Engineer: The target is a DUF4354 family protein from Entomomonas: MKKIIVSGLGLLLATSVYAASPYDTVMVRSSQGELSAVSVANKAFYVKSFNVELINIGPKPVDLSKVCFKAYDDKGKEFKVDTIDEVFTTGILKAQGHIKSFIEFASEDDAVYNTQIVKLATDCD

The starting antibody Fv, numbered sequentially along each chain, is: VH: QVQLTESGPGLVAPSQSLSITCTVSGFFRFAHRDHWVRQPPGKGLEWLVVIWSGGVTRYNSALKSRLSISKDNSKSQVFLKMNSLQTDDTAMYYCARGRSLLYWGQGTTLTVSS VL: DIELTQSPATLSVTPGDSVSLSCRASQSVDQFFHWYQQKSHESPRLLIKYASKLVSGIPSRFSGSGSGTDFTLSINSVETEDFGMYFCQQDDGDEYTFGGGTKLEIK

Here is the predicted structure of the unmutated complex.
């Protein structure tokens, strides 16, 4: 299992591997990006951007329509994707291929600002 | 919290087009995918189409030539158009949200009859 | 196109019985497989996602098992509100597909 250490201005590289997942061959690297807040219909939403790279180290292509992304703080609290580049939602990640783009996560308070790591999951809603 | 509401014409003549709208409340910015599913009277569920929040679509291949899905994210609305209606298109039409379809509307009935 | 075959078509039981509903896929769908309940005149309700994960708010008497091609929905001690239709569904293929349904009815 690989862990990424948060440092400085919230820049973090994270990698993790989970046994028995059909997607264990996909490495996820993430670095923290901009913090922002928006008001929609008089309700504030807090947003944190990540730069995310997926690297398929396995021999088979991976269908990204079968996965989702979750961000976690240091206590393991999970946060939902707000905005995501379409390449991560329906693309095919070829064997030995890589995709790098942005993913933004949100919460109704500023708790999302504490997120440090982005992980790939197959339990999506 | 999250609510989906379908609205449509109810009764349509054969060969005409269906236009139905799904309005979603309680969600604003989260990435999502929305579906149309229909159910003829007394029969099972038939998936029609999905659209992701970013606009990518996938269609039931048997019906693709007659279906069109679109969306207006600013109004939280998803639109289904179906052309060349026949009587066997009579069904309850549902919108649903999620990868596993966690949220469902109440459905809107379409009757295709002369 | 992935076909899902549900069996039995109808299952007649007495409240308190424990039952299992079967769904078979024409090819592997891994764990990308879900179960829905539909009561008369209602919209479908998601019960089990990803083969075995109970959805929040669904009674613990419902459980799911299986992977690949063979899937089972189990109901421990059926209650009167459980009667209705049950549909399986997969989303591993290019298109989403539903099984034909199993009717759970009172004996």
């Amino acid at each position: 299992m690989k862990k990424i250490i948060v440092s400085g201005l919230g820049l973090l590289l994270a990698t993790s591997v989970y046994a028995a997942s059909p997607y264990d061959t996909v490495m996820v690297r993430s670095s923290q990006g901009e913090l922002s807040a928006v008001s929609v219909a008089n309700k504030a939403f807090y947003v944190k951007s990540f730069n995310v790279e997926l690297i398929n180290i396995g021999p088979k292509p991976v269908d990204l329509s079968k996965v989702c992304f979750k961000a976690y703080d240091d206590k393991g609290k999970e946060f939902k994707v707000d905005t995501i580049d379409e390449v991560f939602t329906t693309g095919i990640l070829k064997a030995q291929g890589h995709i790098k783009s942005f993913i933004e996560f949100a919460s109704e308070d500023d708790a999302v600002y504490n997120t440090q790591i982005v992980k790939l999951a197959t339990d999506c809603d | 919290q999250v609510q989906l509401t379908e609205s449509g014409p109810g009764l349509v003549a054969p060969s005409q087009s269906l236009s139905i709208t799904c309005t979603v409340s309680g969600f604003f910015r989260f990435a999502h995918r929305d579906h149309w599913v229909r159910q003829p009277p007394g029969k099972g569920l038939e998936w029609l189409v999905v659209i992701w929040s970013g606009g990518v679509t996938r269609y039931n291949s048997a019906l693709k030539s007659r279906l069109s899905i679109s969306k207006d994210n600013s109004k939280s609305q998803v639109f289904l158009k179906m052309n060349s209606l026949q009587t066997d298109d009579t069904a309850m039409y549902y919108c649903a949200r999620g990868r596993s379809l966690l949220y469902w509307g109440q459905g809107t009935t379409l009757t295709v009859s002369s | 196109d992935i076909e899902l075959t549900q069996s039995p078509a109808t299952l007649s039981v007495t409240p308190g019985d424990s039952v299992s509903l079967s769904c078979r896929a024409s090819q592997s769908v891994d764990q990308f497989f879900h179960w829905y309940q539909q009561k008369s005149h209602e919209s479908p309700r998601l019960l089990i996602k990803y083969a075995s994960k109970l959805v929040s708010g669904i009674p613990s008497r419902f459980s799911g098992s299986g992977s690949g091609t063979d899937f089972t929905l189990s109901i421990n001690s059926v209650e009167t509100e459980d009667f209705g239709m049950y549909f399986c569904q997969q989303d591993d293929g290019d298109e989403y597909t539903f099984g034909g349904g199993t009717k759970l009815e009172i004996k």

All structures and effects on binding here are computed predictions, with nothing measured.

What happens with heavy R33→K / light Q31→N?

Analyst: It underperforms the starting design in silico. Heavy R33 only grazes target S65, and light Q31 has no stable contact. The edited antibody cannot be placed reliably, and those sparse contacts don't explain the loss.

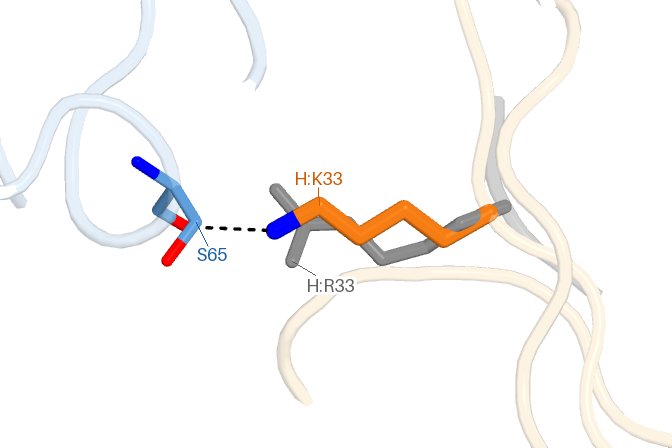
Heavy R33→K near target S65, with the old side chain gray, the new one orange and the target's residues blue. Here and below, any dashes link polar atoms that lie close in one sampled model; the description keeps to bonds found in a majority of the models.

Engineer: What about heavy R99→S / light Y50→W?

Analyst: That pair is expected to hurt. Heavy R99 lies against target K66 and hydrogen-bonds to its backbone, while light Y50 rests on target T122 and D123 and bonds to the C124 backbone. The new pose is uncertain, but serine may lack the reach, and tryptophan is bulkier and has no hydroxyl.

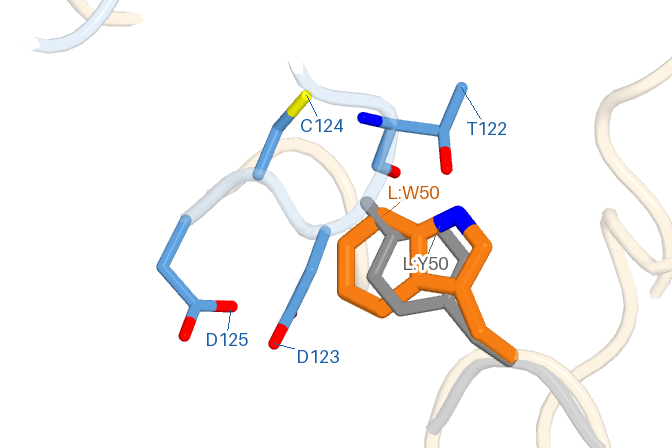
Light Y50→W, laid onto the earlier pose, beside target T122, D123, C124 and D125.

Engineer: And heavy W52→S / S100→Y?

Analyst: This design underperforms in silico. Heavy W52 sits against target T90, and heavy S100 hydrogen-bonds to target D125. With no dependable new structure, I can only infer that removing one ring costs packing or that adding the other crowds a polar contact.

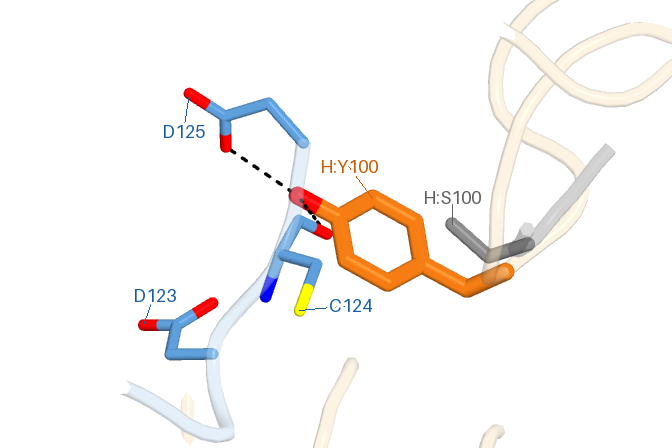
Heavy S100→Y beside target D123, C124 and D125.

Engineer: How does heavy W52→L / R58→Y fare?

Analyst: It is expected to hurt, so the start remains the baseline. Heavy W52 covers target T90, and heavy R58 skims target D63, S65 and T90. Where the replacements sit is unclear. Leucine offers less surface and tyrosine removes a positive charge near an aspartate, so either could matter.

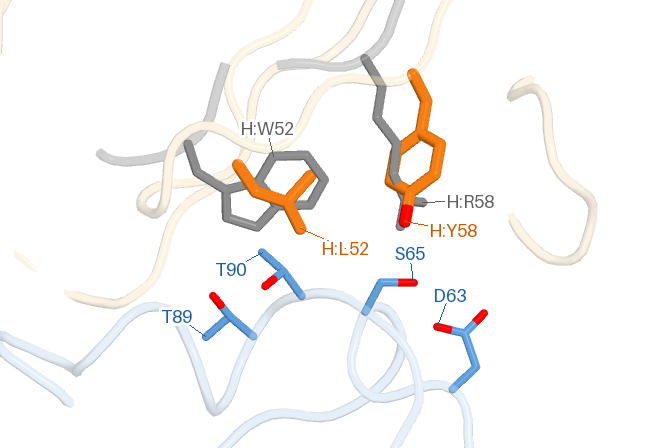
Heavy W52→L / R58→Y with target D63, S65, T89 and T90.

Engineer: What does heavy A31→F / light Y50→R do?

Analyst: It outperforms the baseline in silico, and both edits carry forward. Heavy A31 touches only target V81, with a hydrogen bond between their backbones. Phenylalanine keeps that bond, adds one to the backbone of target D82 and reaches I84 and T89, plausibly covering nonpolar surface that alanine leaves open.

Light R50 gives up tyrosine's contacts with target T122 and C124 for a salt bridge to D123. Meanwhile, light K49 loses its bridge to target D123, and heavy S100 its bond to target D125.

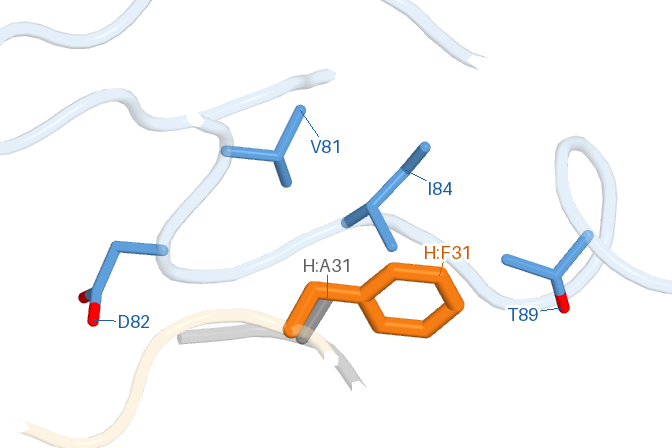
Heavy A31→F among target V81, D82, I84 and T89.

Engineer: What comes of heavy G54→Y / light F32→T?

Analyst: It underperforms by a wide margin in silico. Heavy G54 has no consistent partner, while light F32 leans on target Y23. No reliable pose emerges. The heavy loop may need glycine's flexibility or small size, or threonine may poorly replace an aromatic contact.

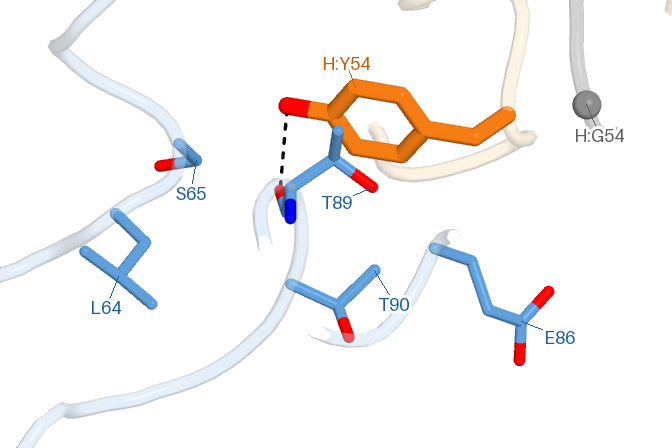
Heavy G54→Y near target L64, S65, E86, T89 and T90.

Engineer: And heavy F31→I / R33→N?

Analyst: These edits are expected to hurt badly. They remove the ring spanning target V81, I84 and T89 and the arginine beside target S65. The resulting arrangement is unresolved, though isoleucine branches close to the backbone and may fit poorly where a flat ring lies.

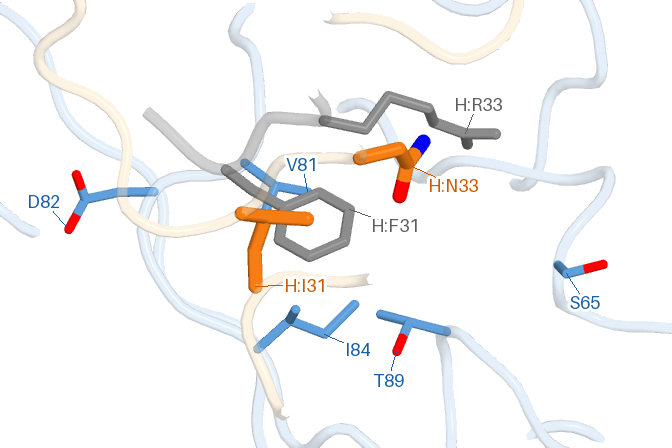
Heavy F31→I / R33→N with target S65, V81, D82, I84 and T89.

Engineer: How about heavy S53→Q / R99→K?

Analyst: The pair is expected to help and joins the baseline. Heavy K99 loses arginine's bond to the target K66 backbone, but stays against K66, keeps a backbone bond with D125 and now meets C124. Heavy Q53 brushes target D82, whereas serine has no lasting contact.

Elsewhere, heavy R33 gains a bond to the target S65 backbone, and heavy F28 reaches target S107 and E108. The benefit may partly reflect neighboring loops settling differently.

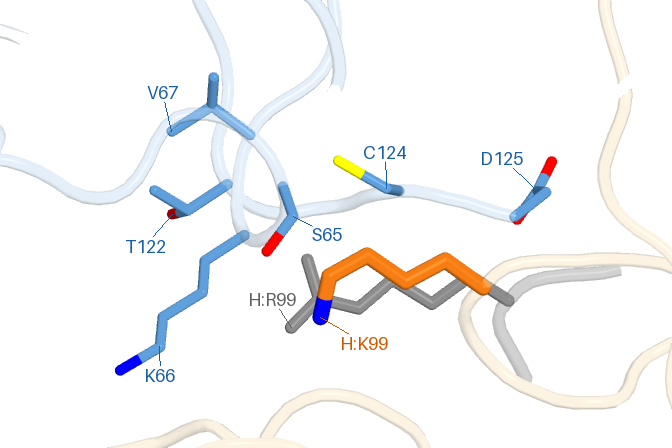
Heavy R99→K with target S65, K66, V67, T122, C124 and D125.

Engineer: What follows from heavy Q53→K / V56→R?

Analyst: It roughly matches the baseline in silico and is not kept. Heavy K53 bonds to the target D82 backbone. Heavy R56 retains valine's packing against target T90, adds a hydrogen bond there and forms a salt bridge with target E86.

However, heavy F28 leaves target F45, S107 and E108, with heavy F27 taking over at F45. That exchange, or the cost of stripping water from charged groups, may cancel the gains.

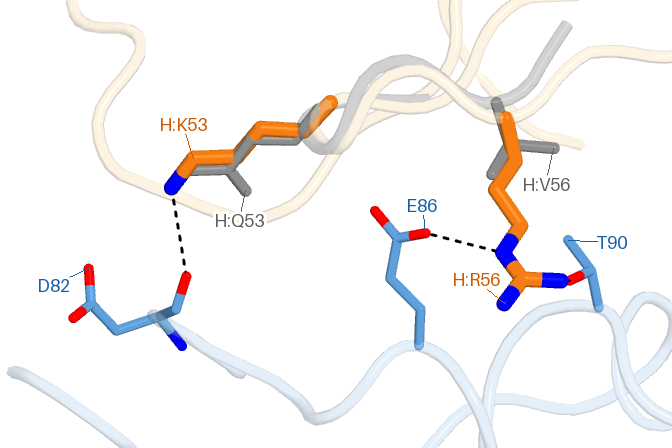
Heavy Q53→K / V56→R beside target D82, E86 and T90.

Engineer: And heavy F31→L / G54→P / R58→K?

Analyst: In silico, this design underperforms. Heavy L31 holds target V81 and I84 but misses T89. Heavy P54 loses glycine's faint touch on target E86, while heavy K58 preserves the bond to target S65. Despite some new contacts nearby, heavy S100 and light R50 lose their bonds to target C124 and T122, respectively. Leucine's shorter reach is one possible cause.

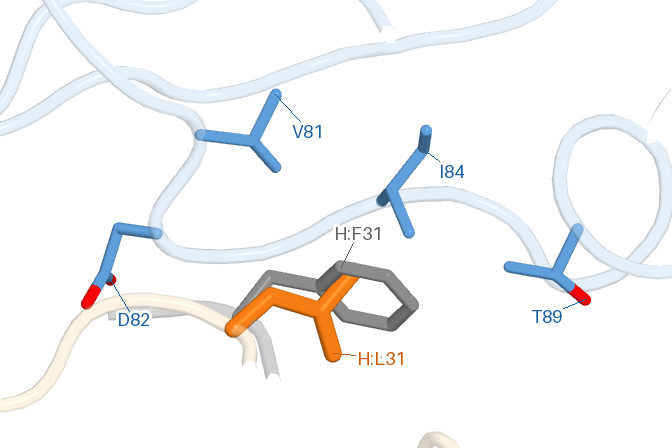
Heavy F31→L among target V81, D82, I84 and T89.

Engineer: What about restoring the original residues with heavy F31→A / light R50→Y?

Analyst: The reversal is expected to hurt. Heavy A31 keeps the backbone bond to target V81 but loses I84 and T89. Light Y50 still engages target T122 and D123 and adds C124. That suggests the missing phenylalanine ring matters, although arginine's charge disappears too, so the effects cannot be separated.

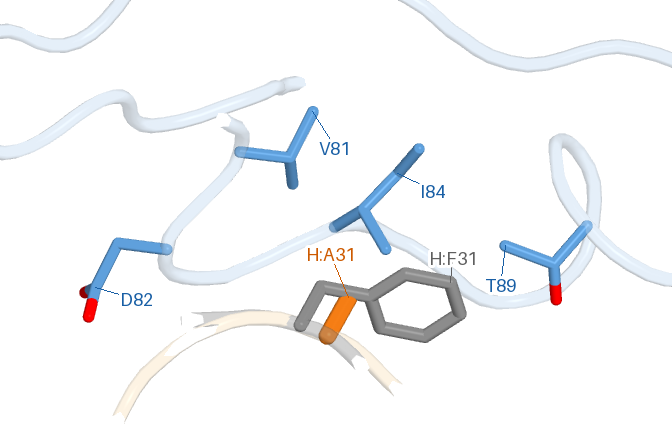
Heavy F31→A among target V81, D82, I84 and T89.

Engineer: How does heavy V56→T / heavy L102→K / light D92→Y compare?

Analyst: It outperforms in silico and becomes the baseline. Heavy T56, similar in shape to valine, stays against target T90 and adds a hydrogen bond to E86. Heavy K102 has less contact with target D125 than leucine does. Light Y92 keeps a backbone bond to target K66 but gives up the salt bridge.

Heavy F27 also settles onto target V40 and F45 as heavy F28 withdraws, and heavy F31 reaches target E86. Threonine's hydroxyl plausibly suits this polar patch, but no edit is isolated.

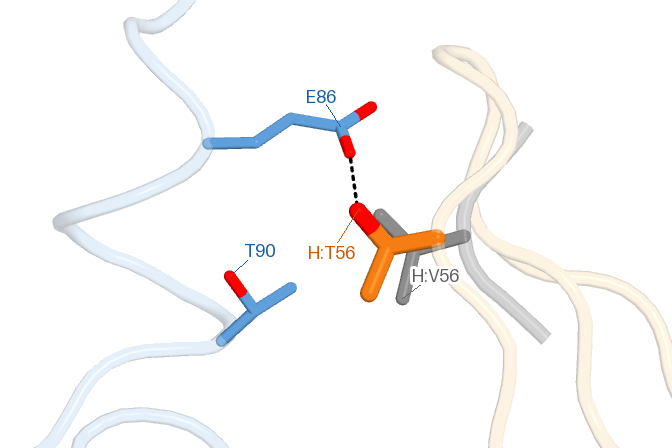
Heavy V56→T beside target E86 and T90.

Engineer: What is predicted for heavy F31→V / R33→L?

Analyst: It underperforms the baseline in silico. Heavy V31 still touches target V81 and I84, but loses the V81 backbone bond and the contacts with E86 and T89. Heavy L33 cannot supply arginine's bond to target S65. Heavy K99 picks up S65 and heavy K102 bridges to target D125, apparently without compensating.

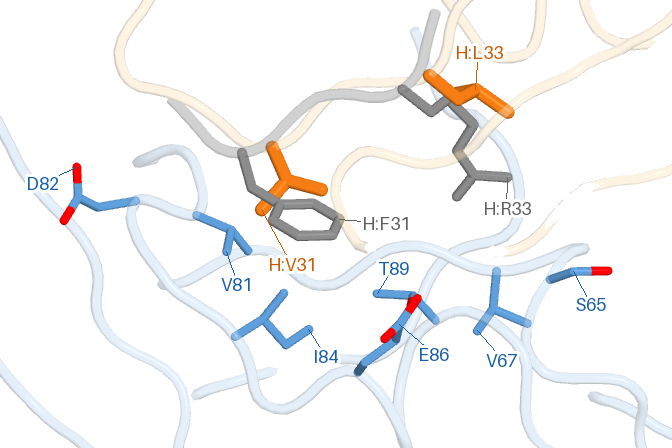
Heavy F31→V / R33→L with target S65, V81, I84, E86 and T89.

Engineer: And heavy R29→K / Q53→P?

Analyst: Together they are expected to help, and both are kept. Heavy K29, like arginine, rests on target F45 and forms a salt bridge with D82. Heavy P53, like glutamine in the baseline, only skims target E86. Heavy W52 gains contact with that glutamate. Proline may steady the loop, but the contacts explain little.

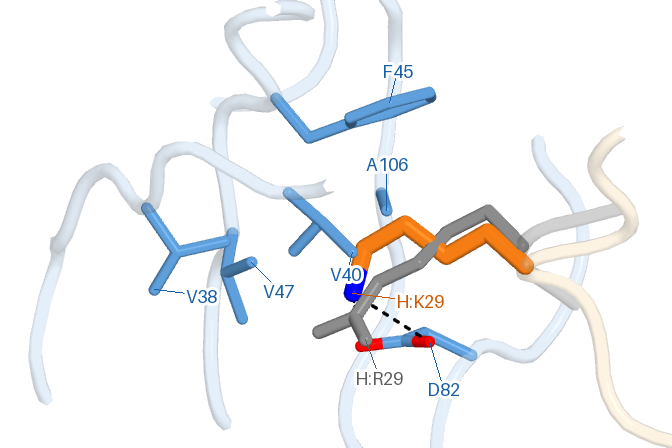
Heavy R29→K with target V38, V40, F45, V47, D82 and A106.

Engineer: What does heavy F30→S / R33→K / S100→P do?

Analyst: It is expected to hurt severely. In the baseline, heavy F30 lies against target K80 and A106, while heavy R33 and S100 bond to the backbones of target S65 and C124, respectively. The new placement is uncertain, but serine lacks the ring, lysine changes the bonding geometry and proline cannot donate a hydrogen bond.

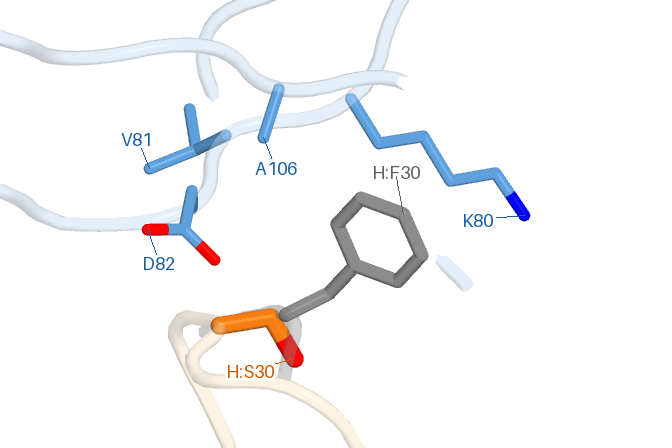
Heavy F30→S beside target K80, V81, D82 and A106.

Engineer: How about heavy R33→S / light G93→I?

Analyst: That design greatly underperforms in silico. Heavy S33 loses the bond to target S65, while light I93, like glycine, hardly meets target K66. Heavy F31 also loses its backbone bond to target V81, and heavy K102 comes near the like-charged target K80. Heavy R33 may help position its neighbors, though the light edit could contribute.

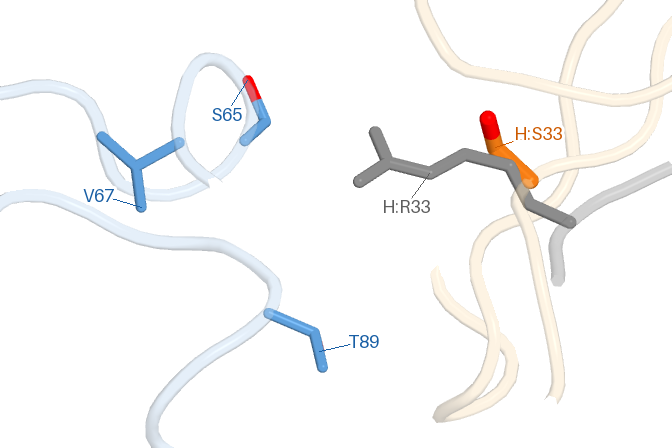
Heavy R33→S near target S65, V67 and T89.

Engineer: Which design comes out ahead overall?

Analyst: The one carrying heavy R29→K / A31→F / S53→P / V56→T / R99→K / L102→K and light Y50→R / D92→Y. It far outperforms the start in silico, with a confidently predicted interface.

Its sequence is: VH: QVQLTESGPGLVAPSQSLSITCTVSGFFKFFHRDHWVRQPPGKGLEWLVVIWPGGTTRYNSALKSRLSISKDNSKSQVFLKMNSLQTDDTAMYYCARGKSLKYWGQGTTLTVSS VL: DIELTQSPATLSVTPGDSVSLSCRASQSVDQFFHWYQQKSHESPRLLIKRASKLVSGIPSRFSGSGSGTDFTLSINSVETEDFGMYFCQQDYGDEYTFGGGTKLEIK

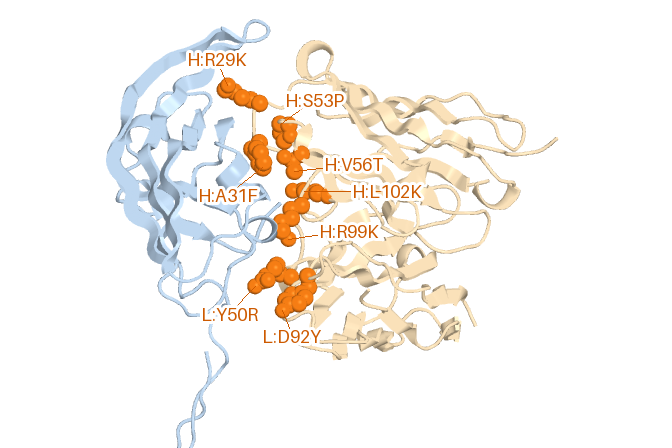
The whole final complex, with the target pale blue, the binder pale orange and side chains that differ from the start as orange spheres.

Engineer: What does this target want from a binder?

Analyst: The predictions favor aromatic packing, with heavy F31 across target V81, I84, E86 and T89, heavy F27 on target V40 and F45, and heavy F30 on target K80 and A106. Heavy W52 covers target E86 and T90, and light F32 meets target Y23.

They also favor positive side chains beside the target's aspartates: heavy K29 at D82, heavy R58 at D63, and light K49 and R50 around D123. Long, basic heavy R33 and K99 reach target S65 and K66, respectively, while small hydroxyl residues suit heavy 56 and 100.

Since every edit comes with others, the cautions are inferences. The predictions argue against replacing heavy R33, swapping heavy F31 for an aliphatic residue, removing the rings at heavy 30, heavy 52 or light 32, and putting bulk or proline at heavy 54 or 100. An added salt bridge does not by itself ensure better predicted binding.